The pentapeptide repeat-containing protein from Burkholderiales poses a mixed chemical problem at this site. Hydrophobic side chains sit among acidic and polar ones, mostly on loops, so a binder has to cover the greasy groups without stranding charges or backbone groups away from water. The binder here is a nanobody. All structures and binding effects below are computed, not measured.

Target sequence: MDAHLRGMSFRKQKLEQLDFSEADLSGCDFREAVFEGGSLRNAHLKLARFEGADLREVDLGGLRLANAAQFKGATISHRQAASLVEELGLRVV

Starting nanobody: QVQLVESGGGLVQAGGSLRLSCAASGFTFINYLMAWYRQAPGKEREWVAAIFVRDGTTKYADSVKGRFTISRDNAKNTVYLQMNSLKPEDTAVYYCYVLMRGGYWGQGTQVTVSA

The predicted pose of the binder on its target:
């Protein structure tokens, strides 16, 4: 039986140093959550919601932010933005 | 190797109490969210409660709020589920779960609540 996190909400939660690396977070609700460190590296985010989330301190390595609607109003740092774009194969100057 | 070992299940009368334990090993306990799920015969596995191990913040399914308490002991790498005011509909196999790399499940412990 596959693990199901649909129906679990982290909305507006402070998420301190949580290691979600490679976790299946499909369908999870992280709207307005504040990630204080930790990792989302290579996590599976299909249908997950991050609208308004503060992502500035969390490791976003290996993630594709292809569906911009999932992240509407979320906050990332300039360094994270450059890294995400570089992982798509662009050079950032 | 990640291991989760549940214990504490059994048979109890409606209105009674049980305490489940989940001993964890093979990972850095405080960096993860841990949870209890349950599965009644013929039904899908459902989430019951979760705990952010580092700071002890808890979350509960509506069906158990006020009756169940999730907790942890970081020195023992153990998560607990205190179940009070038990009802026959709480009858299920209870599973410990850690949210990491596709998720890891314990073997489950049976809880049976008789009318």
């Amino acid at each position: 039986m596959d693990a199901h996190l649909r129906g679990m909400s982290f909305r507006k939660q402070k998420l301190e140093q949580l290691d979600f690396s490679e976790a299946d977070l499909s369908g999870c609700d992280f709207r307005e959550a504040v990630f204080e460190g930790g990792s989302l590296r290579n996590a599976h985010l299909k249908l997950a919601r991050f609208e308004g989330a503060d992502l500035r301190e969390v490791d976003l390595g290996g993630l594709r932010l292809a569906n911009a609607a999932q992240f509407k109003g979320a906050t990332i740092s300039h360094r994270q933005a450059a890294s995400l774009v570089e992982e798509l194969g662009l050079r950032v100057v | 190797q990640v291991q989760l070992v549940e214990s504490g299940g059994g048979l109890v009368q409606a209105g009674g109490s049980l305490r489940l334990s989940c001993a964890a090993s093979g990972f850095t306990f405080i960096n993860y969210l841990m949870a209890w799920y349950r599965q009644a015969p013929g039904k899908e596995r459902e989430w019951v409660a979760a705990i952010f191990v580092r700071d002890g913040t808890t979350k509960y399914a509506d069906s158990v709020k006020g009756r169940f308490t999730i907790s942890r002991d970081n020195a023992k790498n153990t998560v607990y589920l205190q179940m009070n005011s038990l009802k026959p509909e709480d009858t299920a196999v209870y599973y410990c779960y850690v949210l990491m790399r596709g998720g890891y499940w314990g073997q489950g412990t049976q809880v049976t609540v008789s009318a």

Numbering runs sequentially along each chain, without an antibody scheme. Spelled-out residues and bare positions are the binder's, and three-letter names are the target's unless marked otherwise. Each round starts from the best design so far, the parent. Changes come in threes, so any single residue's contribution is an inference.

Round 1 changes CDR3: tyrosine 97 to phenylalanine, leucine 99 to tyrosine and arginine 101 to lysine. In the parent, the tyrosine grazes Ala3 and Leu5, the leucine rests against Leu5, Phe20, Ala23 and Leu25, and the arginine forms a salt bridge with Glu22. Predicted affinity is sharply lowered, and no reliable pose emerges. A ring at 99 may be too bulky for that hydrophobic patch.

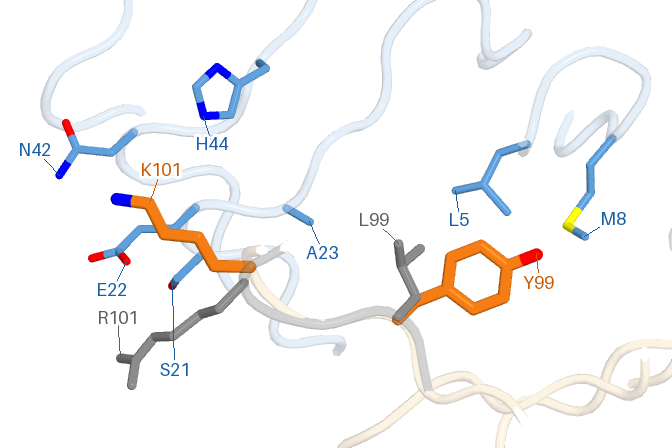
Leucine 99 to tyrosine and arginine 101 to lysine, overlaid on the parent's pose near Leu5 and Glu22, with old side chains gray, new ones orange and target residues blue. These views use one predicted model apiece and draw its polar contacts as dashes; the text follows the consensus of the predictions, so the two can differ.

Round 2 changes leucine 33 to phenylalanine in CDR1, with tyrosine 97 to leucine and glycine 102 to glutamine in CDR3. Leucine 33 contacts Phe10, while the other two only brush the target. The variant is predicted to bind less strongly. The new ring reaches Leu5, Met8, Phe10 and Phe20, leucine 97 meets Ala3, and the glutamine finds no lasting partner. Touching more residues apparently need not mean fitting better.

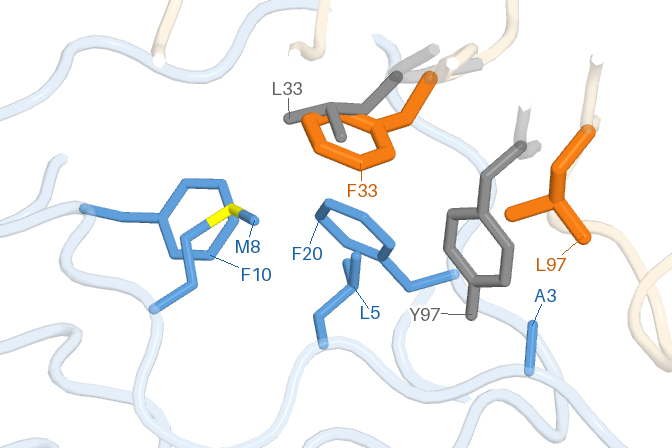
Leucine 33 to phenylalanine and tyrosine 97 to leucine, with Ala3, Leu5, Phe10 and Phe20.

Round 3 changes tyrosine 32 to phenylalanine, leucine 33 to tyrosine and, in CDR2, arginine 54 to phenylalanine. The originals respectively hydrogen-bond to Asp19, touch Phe10 and lie along Glu16 and Gln17. The expected effect on affinity is strongly detrimental, with no dependable pose. Removing a hydroxyl and a positive charge beside acidic residues plausibly contributes.

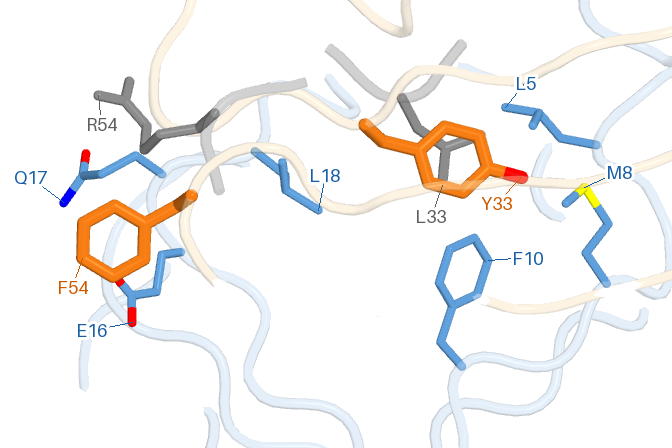
Leucine 33 to tyrosine and arginine 54 to phenylalanine, with Phe10, Glu16 and Gln17.

Round 4 changes tyrosine 32 to glutamine, phenylalanine 52 to isoleucine and arginine 101 to glycine. The tyrosine bonds to Asp19, the CDR2 phenylalanine covers Phe10, Gln13 and Leu15, and the arginine pairs with Glu22. The modelled binder holds on more tightly than the parent does, and replaces it.

Glutamine 32 only skims Leu18 and Asp19, isoleucine 52 keeps Phe10, and glycine 101 makes a backbone-to-backbone hydrogen bond with Ser21. Elsewhere, binder Leu33 gains Phe20, binder Tyr37 gains Ala3, and binder Arg54 bonds to the Glu16 backbone. Smaller side chains may let the loops settle closer, outweighing the lost salt bridge.

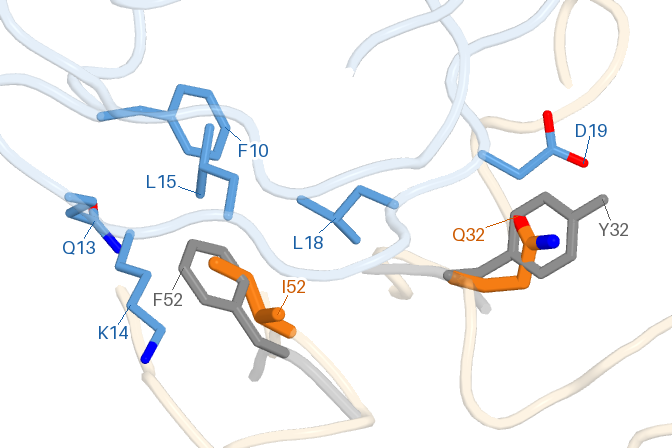
Phenylalanine 52 to isoleucine and tyrosine 32 to glutamine, with Phe10, Gln13, Leu15 and Asp19.

Round 5 changes asparagine 31 to glutamate, isoleucine 52 to aspartate and lysine 59 to leucine. The asparagine shares a backbone hydrogen bond with Asp19, and the isoleucine touches Phe10. The CDR2 lysine lies across Met8 and Phe10 while bonding to Gln13 and the Ser9 backbone. The prediction is a large loss in affinity, without a credible pose. New carboxylates probably suit neither acidic Asp19 nor nonpolar Phe10, and leucine cannot supply the lysine's hydrogen bonds.

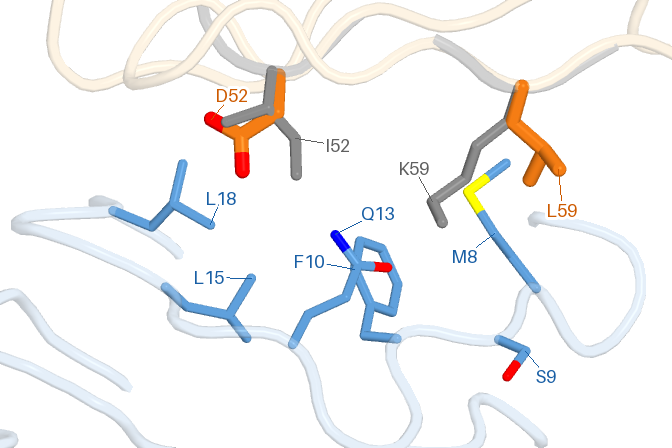
Lysine 59 to leucine and isoleucine 52 to aspartate, overlaid on the parent's pose near Ser9, Phe10 and Gln13.

Round 6 changes leucine 33 to serine, arginine 54 to leucine and glycine 101 to arginine. The leucine contacts Phe10 and Phe20, the arginine Glu16 and Gln17, and the glycine Ser21. Binding is expected to fall steeply. The pose is unresolved, but serine likely gives up hydrophobic cover, while leucine offers little to polar neighbours.

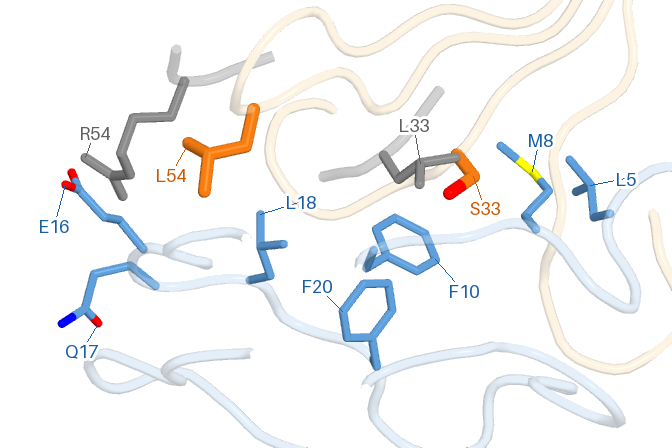
Arginine 54 to leucine and leucine 33 to serine, with Phe10, Glu16, Gln17 and Phe20.

Round 7 changes glutamine 32 to lysine, leucine 99 to valine and glycine 102 to serine. The glutamine skims Leu18 and Asp19, the leucine contacts Leu5, Phe20 and Ala23, and the glycine shares a backbone hydrogen bond with Glu22. Predicted affinity is raised, making this the new parent.

Lysine 32 forms a salt bridge with Asp19, valine 99 retains Leu5 and Phe20, and serine 102 merely grazes Glu22. The binder's Tyr37, Tyr97 and Trp105 leave Ala3 and now lie against His4. The charge pair and more compact packing may together repay the lost backbone bond.

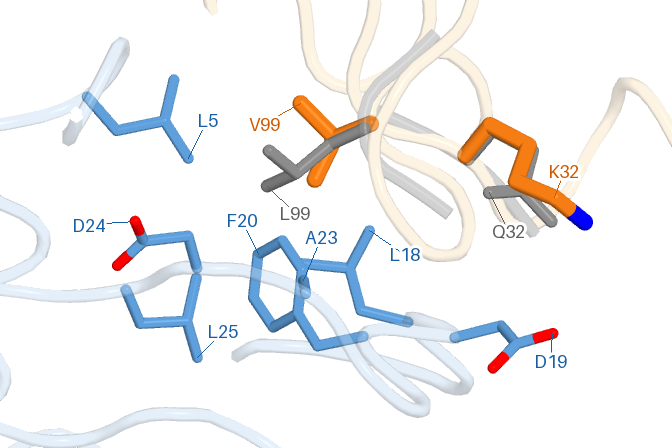
Leucine 99 to valine and glutamine 32 to lysine, with Leu5, Asp19 and Phe20.

Round 8 changes aspartate 55 to leucine, threonine 57 to glycine and glycine 101 to leucine. The first two, in CDR2, lightly touch Lys14 and Gln13 respectively, and the glycine bonds to Ser21. This variant is predicted to bind far less strongly and has no trustworthy pose. A side chain at 101 could disturb the backbone's approach, and glycine at 57 could loosen CDR2.

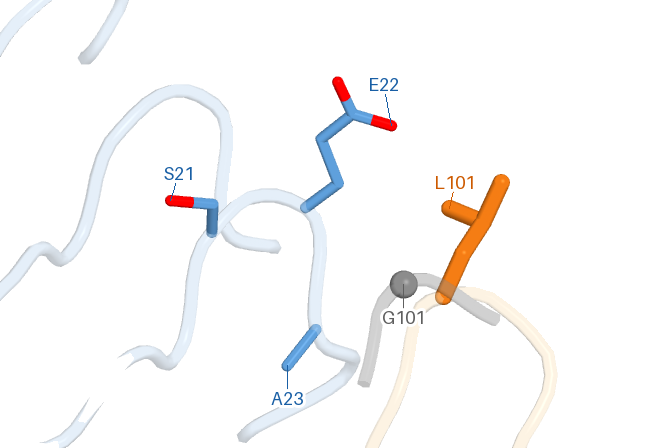
Glycine 101 to leucine, with Ser21, Glu22 and Ala23.

Round 9 changes lysine 32 to arginine, isoleucine 52 to asparagine and valine 99 to phenylalanine. The lysine pairs with Asp19, the isoleucine meets Phe10, and the valine sits on Leu5 and Phe20. The computed effect on affinity is severely detrimental, and the pose is uncertain. Since arginine preserves the charge, polarity at 52 and bulk at 99 are the likelier causes.

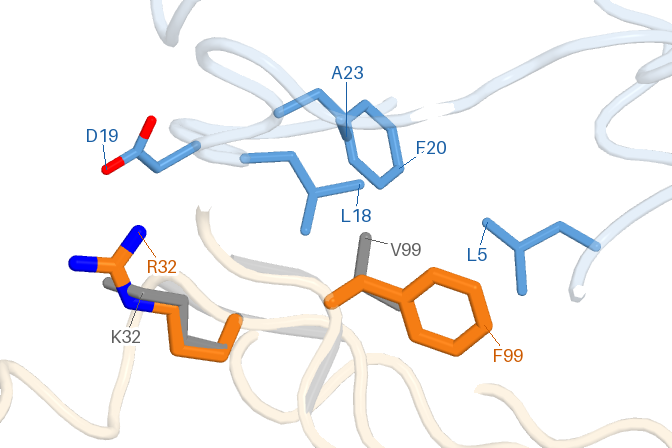
Valine 99 to phenylalanine and lysine 32 to arginine, overlaid on the parent's pose near Leu5, Asp19 and Phe20.

Round 10 changes tyrosine 97 to tryptophan, valine 99 to threonine and glycine 101 to valine. The tyrosine leans on His4, the valine on Leu5 and Phe20, and the glycine bonds to Ser21. The modelled binder holds on more loosely than the parent. Tryptophan meets Leu5, threonine keeps only Phe20, and valine 101 touches Glu22 without the Ser21 bond. That lost bond and a hydroxyl in the greasy patch could both cost something.

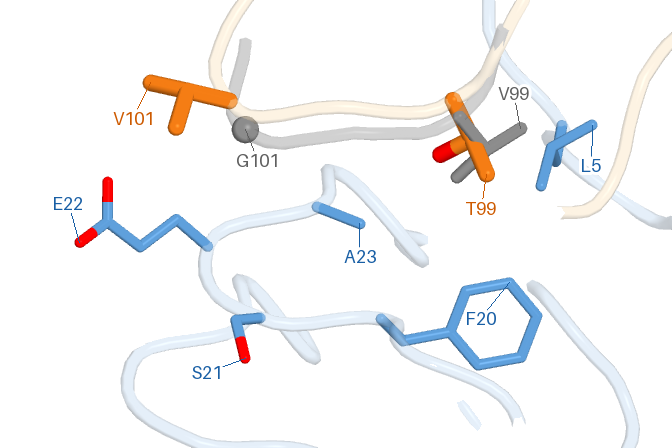
Valine 99 to threonine and glycine 101 to valine, with Leu5, Phe20, Ser21 and Glu22.

Round 11 changes lysine 32 to arginine, isoleucine 52 to aspartate and glycine 101 to leucine. Their partners in the parent are Asp19, Phe10 and Ser21. A large loss in affinity is predicted, with no settled pose. Each change has appeared in another losing combination, so none is isolated, though a charge against Phe10 looks costly.

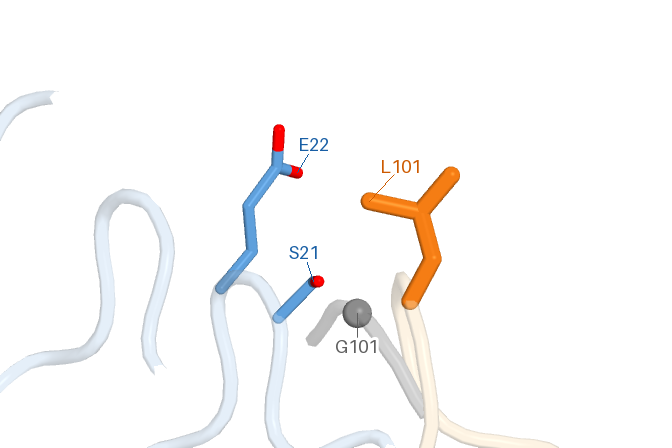
Glycine 101 to leucine, with Ser21 and Glu22.

Round 12 changes aspartate 55 to glutamate, tyrosine 97 to valine and valine 99 to alanine. The originals respectively graze Lys14, contact His4 and cover Leu5 and Phe20. Binding is expected to fall. The glutamate bonds to the Glu16 backbone but approaches its negative charge. Valine 97 meets Ala3, binder Trp105 trades His4 for Met1, and alanine 99 scarcely reaches its neighbours. Repulsion and an underfilled patch are plausible explanations.

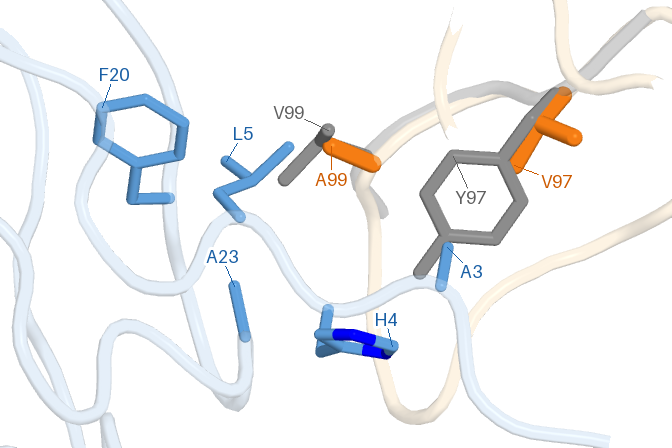
Valine 99 to alanine and tyrosine 97 to valine, with Ala3, His4, Leu5 and Phe20.

Round 13 changes asparagine 31 to lysine, isoleucine 52 to valine and valine 99 to phenylalanine. The parent uses these for Asp19, Phe10 and the Leu5/Phe20 patch. Predicted affinity is greatly lowered. Lysine keeps the Asp19 backbone bond and phenylalanine keeps both partners, but valine 52 touches Leu18 instead of Phe10, and binder Leu33 loses Leu5. The hydrophobic side chains may no longer fit together well.

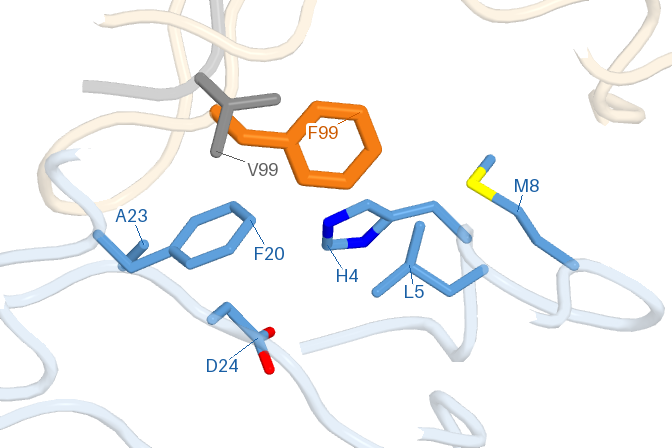
Valine 99 to phenylalanine, with Leu5, Phe20 and Ala23.

Round 14 changes leucine 33 to methionine, isoleucine 52 to proline and arginine 54 to tyrosine. The leucine spans Leu5, Phe10 and Phe20, the isoleucine contacts Phe10, and the arginine engages Glu16 and Gln17. The variant is predicted to bind much less strongly. Methionine swaps Leu5 for Met8, proline only brushes Leu18, and tyrosine hardly reaches Glu16. Binder Lys32 gains packing against Asp19, but the lost CDR2 contacts probably matter more.

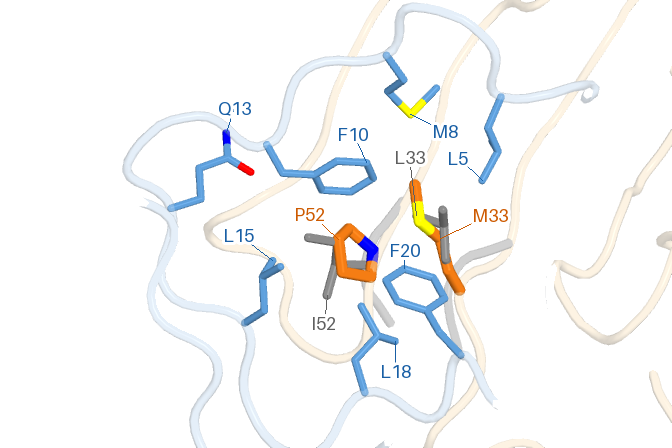
Leucine 33 to methionine and isoleucine 52 to proline, with Leu5, Met8, Phe10 and Leu18.

Round 15 changes threonine 57 to serine, valine 99 to methionine and glycine 101 to arginine. The threonine skims Gln13, the valine covers Leu5 and Phe20, and the glycine bonds to Ser21. The expected effect on affinity is detrimental. Those contacts all survive, while methionine adds Ala23 and Leu25 and arginine adds Glu22, so the contacts do not explain this loss.

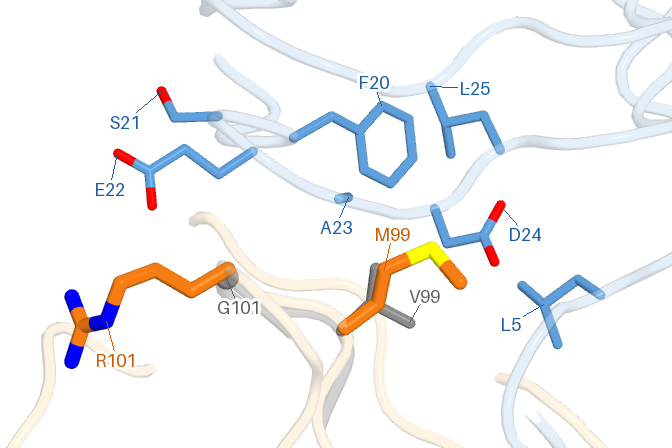
Valine 99 to methionine and glycine 101 to arginine, with Phe20, Ser21, Glu22 and Leu25.

Round 16 changes asparagine 31 to proline, isoleucine 52 to phenylalanine and valine 99 to methionine, at the contacts with Asp19, Phe10 and the Leu5/Phe20 patch. The computed result is a large loss in affinity, with no reliable pose. Proline restricts the backbone and lacks an amide hydrogen, so it might upset the pairing with Asp19.

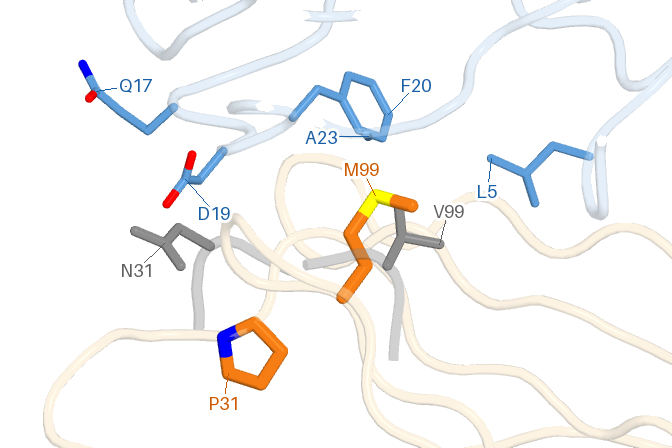
Valine 99 to methionine and asparagine 31 to proline, overlaid on the parent's pose near Leu5, Asp19 and Phe20.

Round 17 changes asparagine 31 to histidine, lysine 59 to methionine and valine 99 to tyrosine. The asparagine bonds to Asp19, the lysine to Ser9 and Gln13, and the valine covers Leu5 and Phe20. Binding is expected to fall sharply. The pose shifts, leaving histidine without a steady partner and tyrosine on Leu5 and Ala23. Methionine touches Ser9, Phe10 and Gln13 without hydrogen bonds. The Asp19 salt bridge goes, as does packing from 52 onto Phe10 and from 54 onto Glu16. Lost polar anchors and added bulk may together displace the binder.

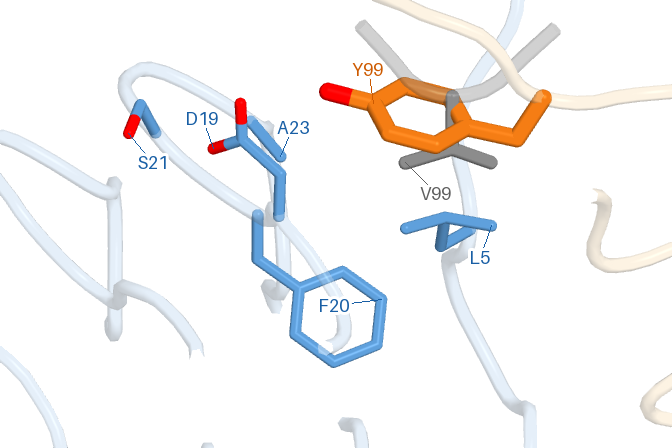
Valine 99 to tyrosine, with Leu5, Phe20 and Ala23.

Round 18 changes leucine 33 to phenylalanine, aspartate 55 to glycine and serine 102 to aspartate. The leucine spans Leu5, Phe10 and Phe20, while the others graze Lys14 and Glu22 respectively. Predicted affinity is greatly lowered. The ring adds Met8 as binder Ala50 loses it, and neither 55 nor 102 keeps a stable contact. Crowding near Met8, or an acid near Glu22, could be responsible.

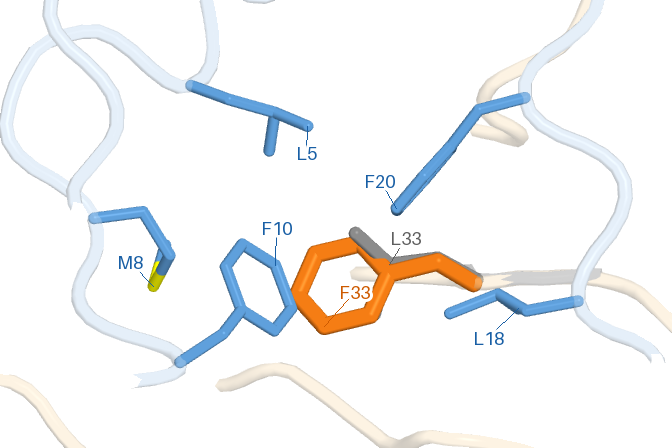
Leucine 33 to phenylalanine, with Leu5, Met8, Phe10 and Phe20.

The best design overall comes from round 7 and is predicted to bind far better than the start, with a confidently modelled interface. Its net changes are tyrosine 32 to lysine, phenylalanine 52 to isoleucine, leucine 99 to valine, arginine 101 to glycine and glycine 102 to serine.

Final nanobody: QVQLVESGGGLVQAGGSLRLSCAASGFTFINKLMAWYRQAPGKEREWVAAIIVRDGTTKYADSVKGRFTISRDNAKNTVYLQMNSLKPEDTAVYYCYVVMGSGYWGQGTQVTVSA

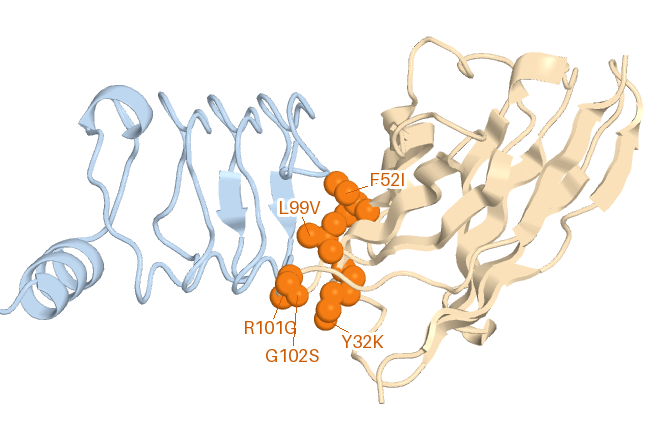
The whole final complex, with the target pale blue, the binder pale orange and side chains that differ from the start as orange spheres.

The predictions favor modest aliphatic side chains over the target's Leu5, Phe10 and Phe20, supplied by the binder's Leu33, Ile52 and Val99. Beside them, binder Trp47 and Ala50 cover the target's Met8, and binder Tyr37, Tyr97 and Trp105 gather around its His4. The favored polar anchors are lysine 32 for Asp19, arginine 54 for the Glu16 backbone, and lysine 59 for Ser9 and Gln13, along with backbone bonds from asparagine 31 to Asp19 and glycine 101 to Ser21.

Although no change is tested alone, the predictions argue against aromatic rings at 33 or 99, very small or polar residues at 33, 52 or 99, replacing glycine 101, and swapping the basic residues at 54 and 59 for hydrophobic ones. They favor a compact fit with intact hydrogen bonds over larger side chains that simply touch more of the target.